# Mutations in a minibinder against a DOMON-like domain-containing protein

The target is a DOMON-like domain-containing protein from Pseudomonadota.

Target sequence: MRRALTRHPTTPCPAVETIEVEAGRTSRGGLALRYRLRGVLADLIVPGPAVPARMDGLWEHTCFEAFVSFGGDGYLEFNVAPSGRWAAYRFEGYRKGMAPFETDPPRIEVEAGASQLDVRVDLALPEAGPVRLGLTAVIEAADGGLSYWALAHPPGPPDFHRAETRVLAL

Starting binder sequence: NPEWEFVQASLEAQLLAVERGFKTFEEFVAGAKEKGLDKILNPADFKHIFKAFEKYKKRKAEIAAIEAGMTPEEVAKHRYR

Backbone model:
């Protein structure tokens, strides 16, 4: 499955032409994700490689995200930075009951060039069965502007936690 | 890969500017040369990066001014998280 993320219209980012995403299930029941950004990477702030580790606050800078629901009001949020740093959270409902989500570290592979950034992520999921998936990105430009990209944007300001962003059934 | 070397040098220059907070273009170029970045970046590249950094500082200062009158809870909502 292959889609393009839509930039929230109130958050311009001239440096990025497209962000394409691919999503599928692994044989072990997890998710295989790919985010491909095309643009002028020299005009973006892209965190460089770091020791892989869990880290909070990745969304304040360039990062790629996945929101996963198993059909209830709760959901998971995974954040993956181009540095290889990551985070995972569990919510009991829309922005409610946030807690760290204990999980195996994602497998993250990053390739970059002057005009492209390619991030591949394998995520483990805590249970089998169909999921609703939202894919998003936060892109920090060299001028400090943040732009918000998602498969779908509900009305209003950027808000990736809204169920309306989880448009993929896998 | 020469294109990737350019991107890496550009990112390093951007991060150096954010870390050091250079007030003038001349100070930025001098700092970047100490790091050997001029071996990959040319003067037009430095101008482009410094122009973006000036906008970066302005934007961060505007956000800080807006948030100065907010509670921690209001700041969290203002940042969409």
């Amino acid at each position: 499955m292959r889609r393009a993320l839509t930039r929230h219209p109130t958050t311009p980012c001239p440096a990025v032409e497209t962000i394409e995403v691919e999503a599928g299930r692994t044989s072990r029941g997890g998710l295989a994700l790919r985010y491909r950004l095309r643009g002028v990477l020299a005009d973006l702030i892209v965190p460089g490689p770091a020791v892989p580790a869990r880290m909070d606050g990745l969304w304040e800078h360039t990062c790629f995200e996945a929101f996963v629901s198993f059909g209830g009001d709760g959901y998971l949020e995974f954040n993956v930075a181009p540095s290889g740093r990551w985070a995972a959270y569990r919510f009991e409902g829309y922005r409610k009951g946030m807690a760290p989500f204990e999980t195996d570290p994602p497998r993250i592979e990053v390739e970059a060039g002057a005009s492209q950034l390619d991030v591949r992520v394998d995520l483990a999921l805590p249970e089998a069965g169909p999921v609703r998936l939202g894919l998003t990105a936060v892109i920090e430009a060299a001028d400090g502007g943040l732009s918000y990209w998602a498969l779908a944007h509900p009305p209003g300001p950027p808000d990736f936690h809204r169920a309306e962003t989880r448009v993929l059934a896998l | 890969n020469p294109e990737w070397e350019f991107v890496q040098a550009s990112l390093e220059a951007q991060l150096l500017a954010v870390e050091r907070g250079f007030k003038t273009f001349e100070e930025f170029v001098a700092g970047a040369k100490e790091k050997g970045l001029d071996k990959i970046l040319n003067p037009a590249d430095f101008k482009h990066i410094f122009k973006a950094f000036e906008k970066y500082k302005k934007r961060k200062a505007e956000i800080a001014a807006i948030e100065a009158g907010m509670t921690p809870e209001e700041v969290a909502k203002h940042r969409y998280r």

All structures and outcomes here are computed predictions; none has been measured.

## Trial 1: Gln14His

Gln14His, in the binder's first helix, ranks lower than the starting design. Gln14 hydrogen-bonds to the backbone of target Ala42, whereas the histidine variant cannot be placed reliably on the target. A rigid ring may be unable to reproduce the flexible amide's bond. The start remains the working design.

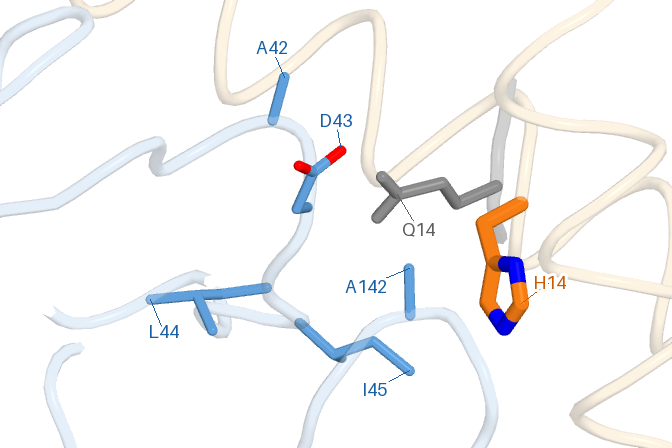
Gln14His near target Ala42, Ile45 and Ala142, with the old side chain gray, the new one orange and target residues blue. Dashes in these pictures mark polar contacts in a single prediction; the description keeps to bonds found in a majority of the models.

## Trial 2: Ala52Leu

With Ala52Leu, in helix 3, the modelled interface improves greatly. Both side chains rest against target Ala142, but the larger leucine probably fills the space beside this loop more completely. Binder Gln14 also gains contact with target Ala142, and binder Arg81 with target Pro158. The mutation enters the working design.

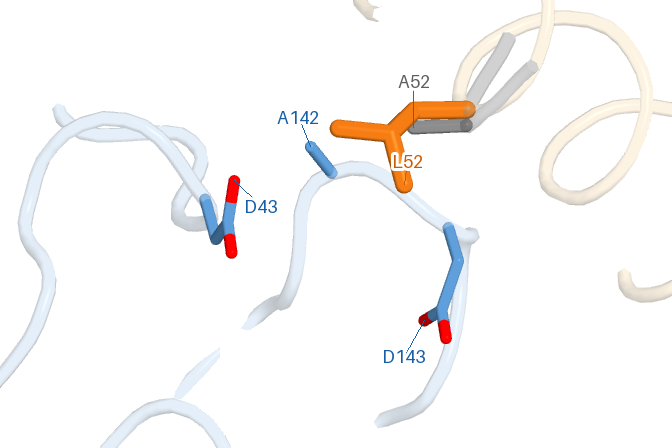
Ala52Leu beside target Asp43, Ala142 and Asp143.

## Trial 3: Arg59Glu/Lys60Arg

The predicted effect of Arg59Glu/Lys60Arg, both in helix 3, is strongly negative. Binder Arg59 lies against target Gly144 and Gly145, and binder Lys60 forms a salt bridge with target Glu140; the variant has no dependable placement. Glutamate may be repelled by this acidic patch, although the two mutations cannot be judged separately.

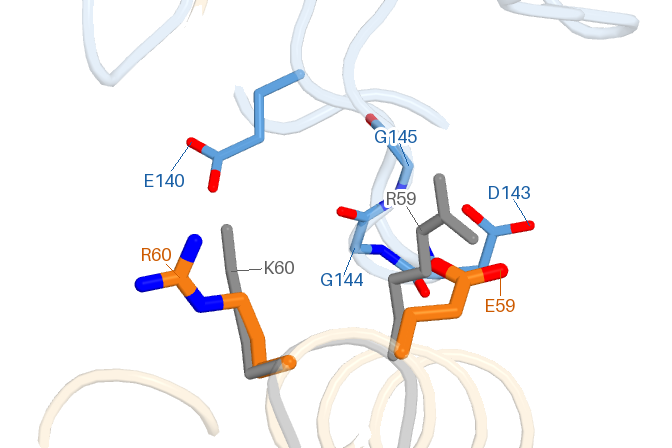
Arg59Glu/Lys60Arg overlaid on the earlier pose, near target Glu140, Asp143, Gly144 and Gly145.

## Trial 4: Trp4Leu/Leu11Ala

Trp4Leu/Leu11Ala ranks far lower. In helix 1, leucine only grazes target Ala112 and Gly113, which tryptophan covered, and alanine loses the contact with target Val46. New contacts near the binder's C-terminus do not compensate. Reduced nonpolar burial at either position could be responsible.

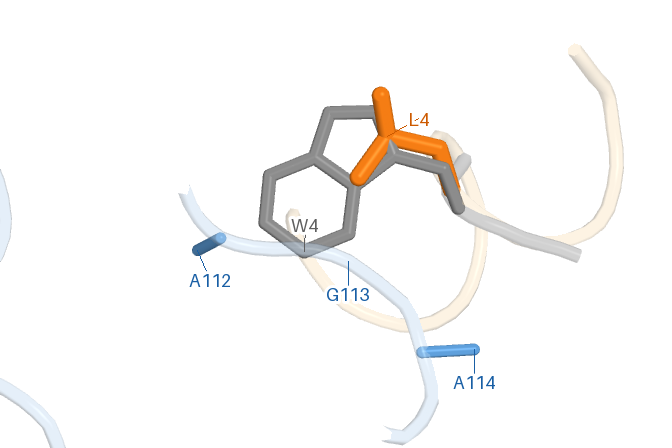
Trp4Leu beside target Ala112, Gly113 and Ala114.

## Trial 5: His48Glu

His48Glu leaves the ranking essentially unchanged. The helix 3 histidine hydrogen-bonds to target Asp43, while glutamate finds no lasting partner, so this bond appears dispensable. The working design retains His48.

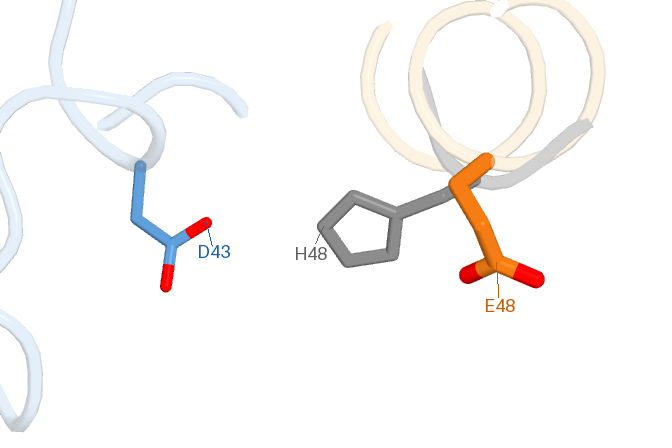
His48Glu beside target Asp43.

## Trial 6: Lys77Arg/Tyr80Arg

The modelled interface deteriorates with Lys77Arg/Tyr80Arg. Binder Lys77, in helix 4, sits near the like charge of target Arg95, and its replacement makes no stable contact. In the binder's terminal loop, Tyr80 nestles among target Trp59, Phe91, Met98 and His161 and hydrogen-bonds to target Glu77; arginine merely brushes target Arg95. Vacating that largely aromatic pocket is a plausible cost, though neither mutation is tested alone.

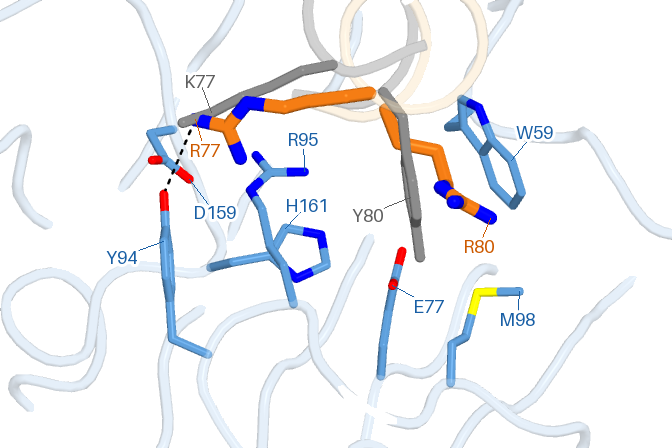
Lys77Arg/Tyr80Arg near target Trp59, Glu77, Arg95 and His161.

## Trial 7: Lys60Tyr

Lys60Tyr ranks far below the working design. Tyrosine cannot replace the lysine's salt bridge to target Glu140, and the binder's position becomes uncertain. Lost charge and added bulk may both contribute.

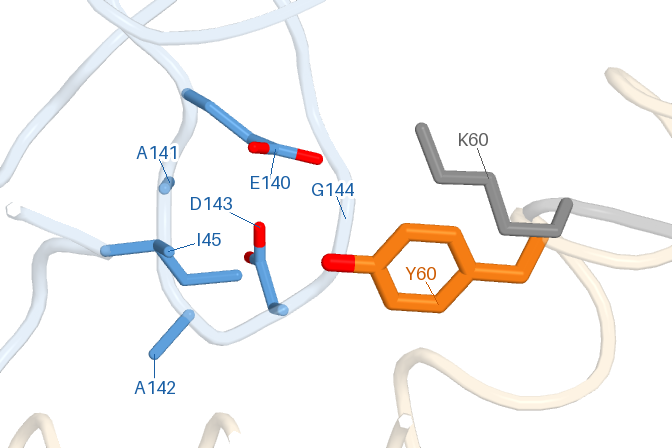
Lys60Tyr overlaid on the earlier pose, near target Ile45, Glu140 and Gly144.

## Trial 8: Lys55Gly

Lys55Gly has a large negative predicted effect. The lysine lies against target Asp143, which glycine scarcely reaches, and binder Ser10 loses contact with target Ala42. Glycine removes a positive charge beside an acidic loop, and its flexibility may also destabilize helix 3.

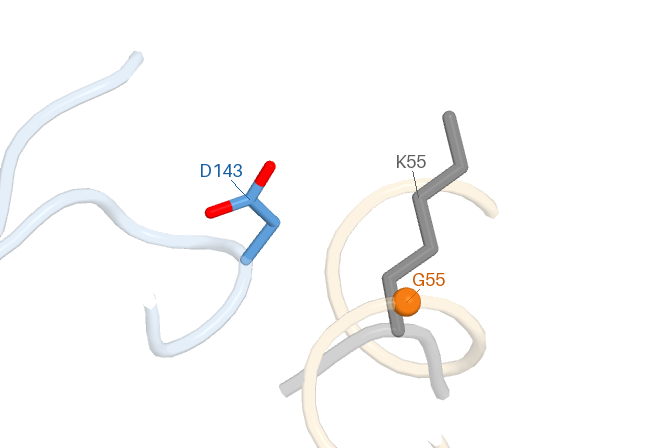
Lys55Gly beside target Asp143.

## Trial 9: Glu3Val

Glu3Val, early in helix 1, ranks lower. Valine settles against target Ala114, which glutamate hardly reaches, so the contacts do not explain the decline.

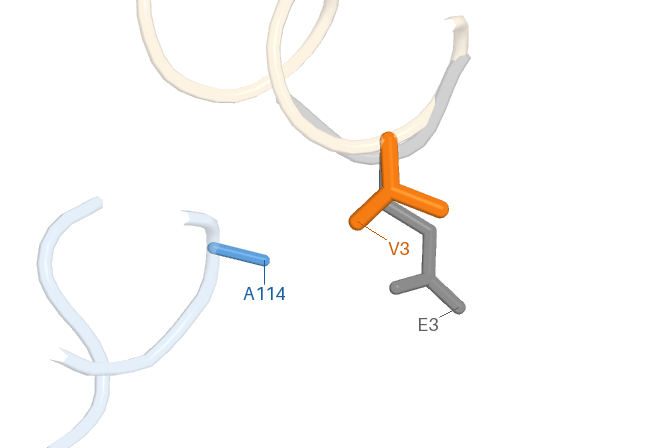
Glu3Val beside target Ala114.

## Trial 10: Leu11Phe/Tyr80Thr

With Leu11Phe/Tyr80Thr, the modelled interface deteriorates sharply. Phenylalanine meets target Ile45 and Pro47 instead of Val46, while threonine gives up the tyrosine's pocket and only skims target Arg95. The binder shifts, and its Lys60 loses the salt bridge to target Glu140. Crowding at helix 1, weaker anchoring of the tail, or both could cause the movement.

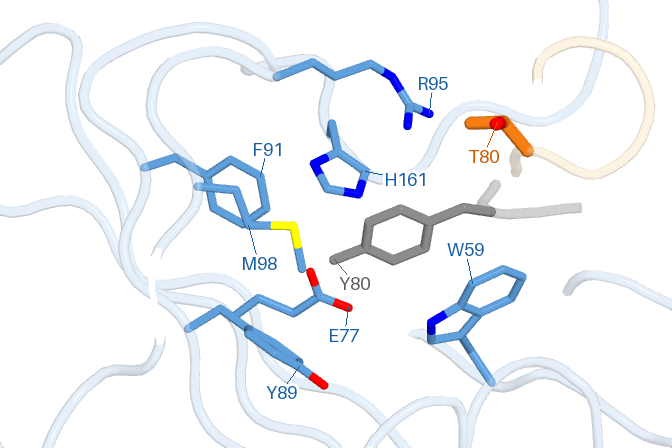
Tyr80Thr near target Trp59, Glu77, Phe91 and Arg95.

## Trial 11: Arg81Trp

The predicted effect of Arg81Trp, at the binder's C-terminus, is negative. Arginine contacts target Tyr148, Pro158 and Phe160. Tryptophan instead engages target Trp59 and Glu77, and binder Tyr80 loses its packing on the former and its hydrogen bond to the latter. The neighboring aromatic residues appear to compete for one pocket.

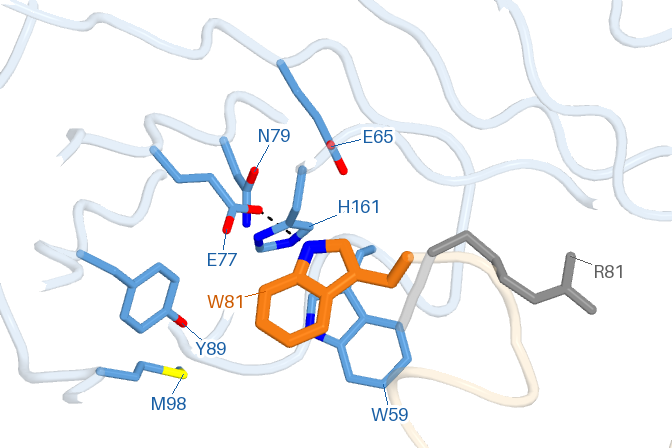
Arg81Trp near target Trp59, Glu65, Glu77 and His161.

## Trial 12: Lys60His

Lys60His ranks far lower, and no reliable bound arrangement emerges. Histidine is shorter than lysine and mostly uncharged, so, like tyrosine, it probably cannot sustain the pairing with target Glu140.

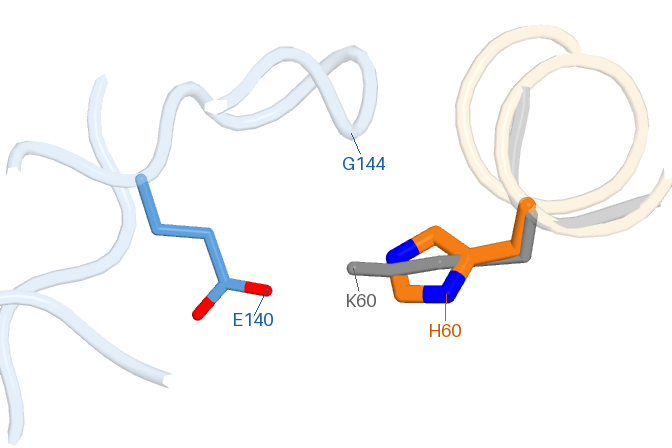
Lys60His overlaid on the earlier pose, near target Glu140 and Gly144.

## Trial 13: Gln14Thr

Gln14Thr has a strongly positive predicted effect. Threonine gives up the hydrogen bond to the backbone of target Ala42, but keeps contact with target Ala142 and adds Ile45. Its compact, methyl-bearing side chain may suit this nonpolar gap better than glutamine or histidine. Farther away, binder Arg79 gains contact with target Trp59 and a salt bridge to target Glu60. Thr14 joins Leu52 in the working design.

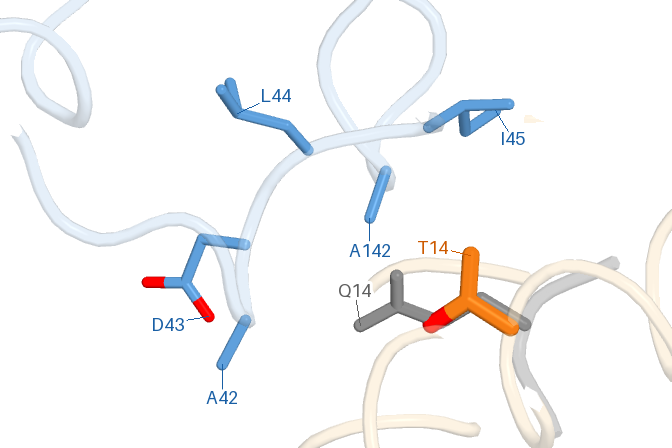
Gln14Thr near target Ala42, Ile45 and Ala142.

## Trial 14: Leu52His

The modelled interface deteriorates severely with Leu52His. Leucine fits against target Asp43, Ala142 and Asp143, whereas the histidine variant lacks a well-defined position. Together with the alanine comparison, this suggests that the site favors aliphatic bulk over a flat, polar ring.

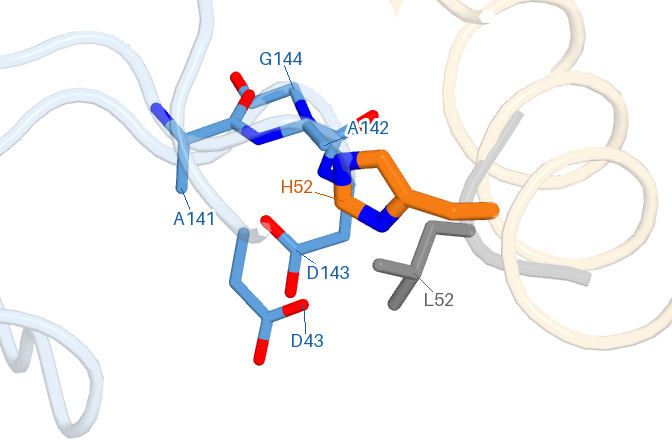
Leu52His near target Asp43, Ala142 and Asp143.

## Trial 15: Trp4Tyr/Tyr80Gln

Trp4Tyr/Tyr80Gln ranks higher. Binder Tyr4 keeps contact with target Gly113 but not Ala112, and binder Gln80 leaves the aromatic pocket to lie against target Arg95. Meanwhile, binder Arg81 gains a salt bridge to target Glu65, packing against Phe160 and a hydrogen bond to His161. Removing the ring at position 80 may make room for this arginine, but neither mutation can be credited alone. Both are carried forward.

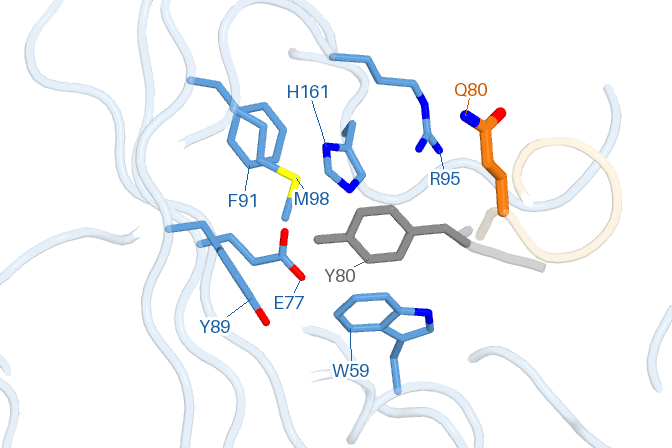
Tyr80Gln near target Trp59, Glu77, Arg95 and His161.

## Trial 16: Tyr4Leu/Leu11Asn

The predicted effect of Tyr4Leu/Leu11Asn is roughly neutral. Leucine preserves the contact with target Gly113, and asparagine exchanges packing against target Val46 for a hydrogen bond to its backbone. Binder Leu15 loses contact with target Val46 and Pro47. The new bond, which alanine's side chain cannot offer in trial 4, may offset the lost packing. Neither mutation is kept.

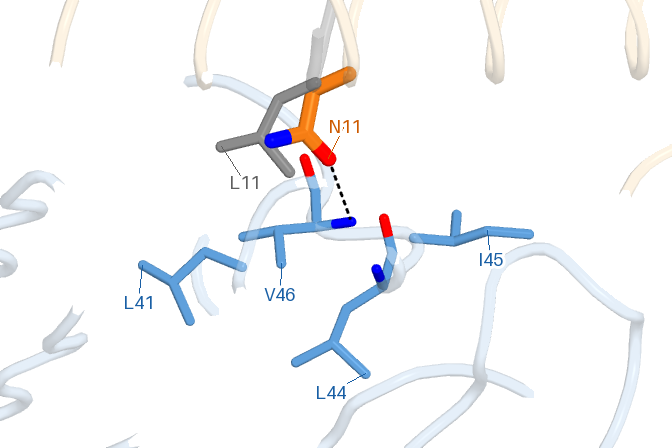
Leu11Asn near target Leu41, Leu44, Ile45 and Val46.

## The final design: Trp4Tyr/Gln14Thr/Ala52Leu/Tyr80Gln

The best design carries these four mutations, ranks far higher than the start and has a confidently predicted interface.

Final binder sequence: NPEYEFVQASLEATLLAVERGFKTFEEFVAGAKEKGLDKILNPADFKHIFKLFEKYKKRKAEIAAIEAGMTPEEVAKHRQR

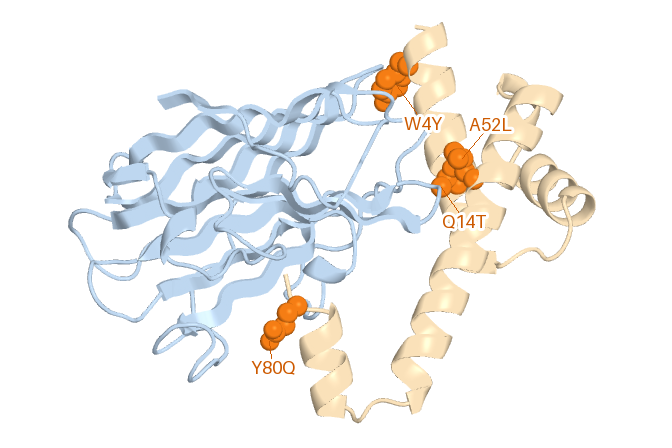
The final complex, with the target pale blue, the binder pale orange and the side chains that differ from the start as orange spheres.

## What this target wants from a binder

The predictions favor close packing between the target loops that carry Ile45 and Ala142. Leucine at binder position 52 and compact threonine at 14 each give a large gain there, while histidine does poorly at both.

Along helix 3, they favor positive side chains facing target Glu140 and Asp143: Lys60, Lys55 and probably Arg59. Rings at position 60 and glycine at 55 are best avoided, whereas position 48 tolerates glutamate.

On helix 1, position 11 appears to need a side chain that engages target Val46, by packing or hydrogen bonding, and position 4 one that covers target Gly113. This evidence comes from paired mutations, in which alanine or phenylalanine at 11 accompanies a large loss. Extra nonpolar contact is not always rewarded, as valine at position 3 shows.

At the binder's tail, the predictions favor arginine over tryptophan at position 81, where it can pair with target Glu65 and Glu77 amid aromatic side chains. Glutamine at binder position 80 accompanies this arrangement in the best design, while the paired variants with arginine or threonine there rank lower.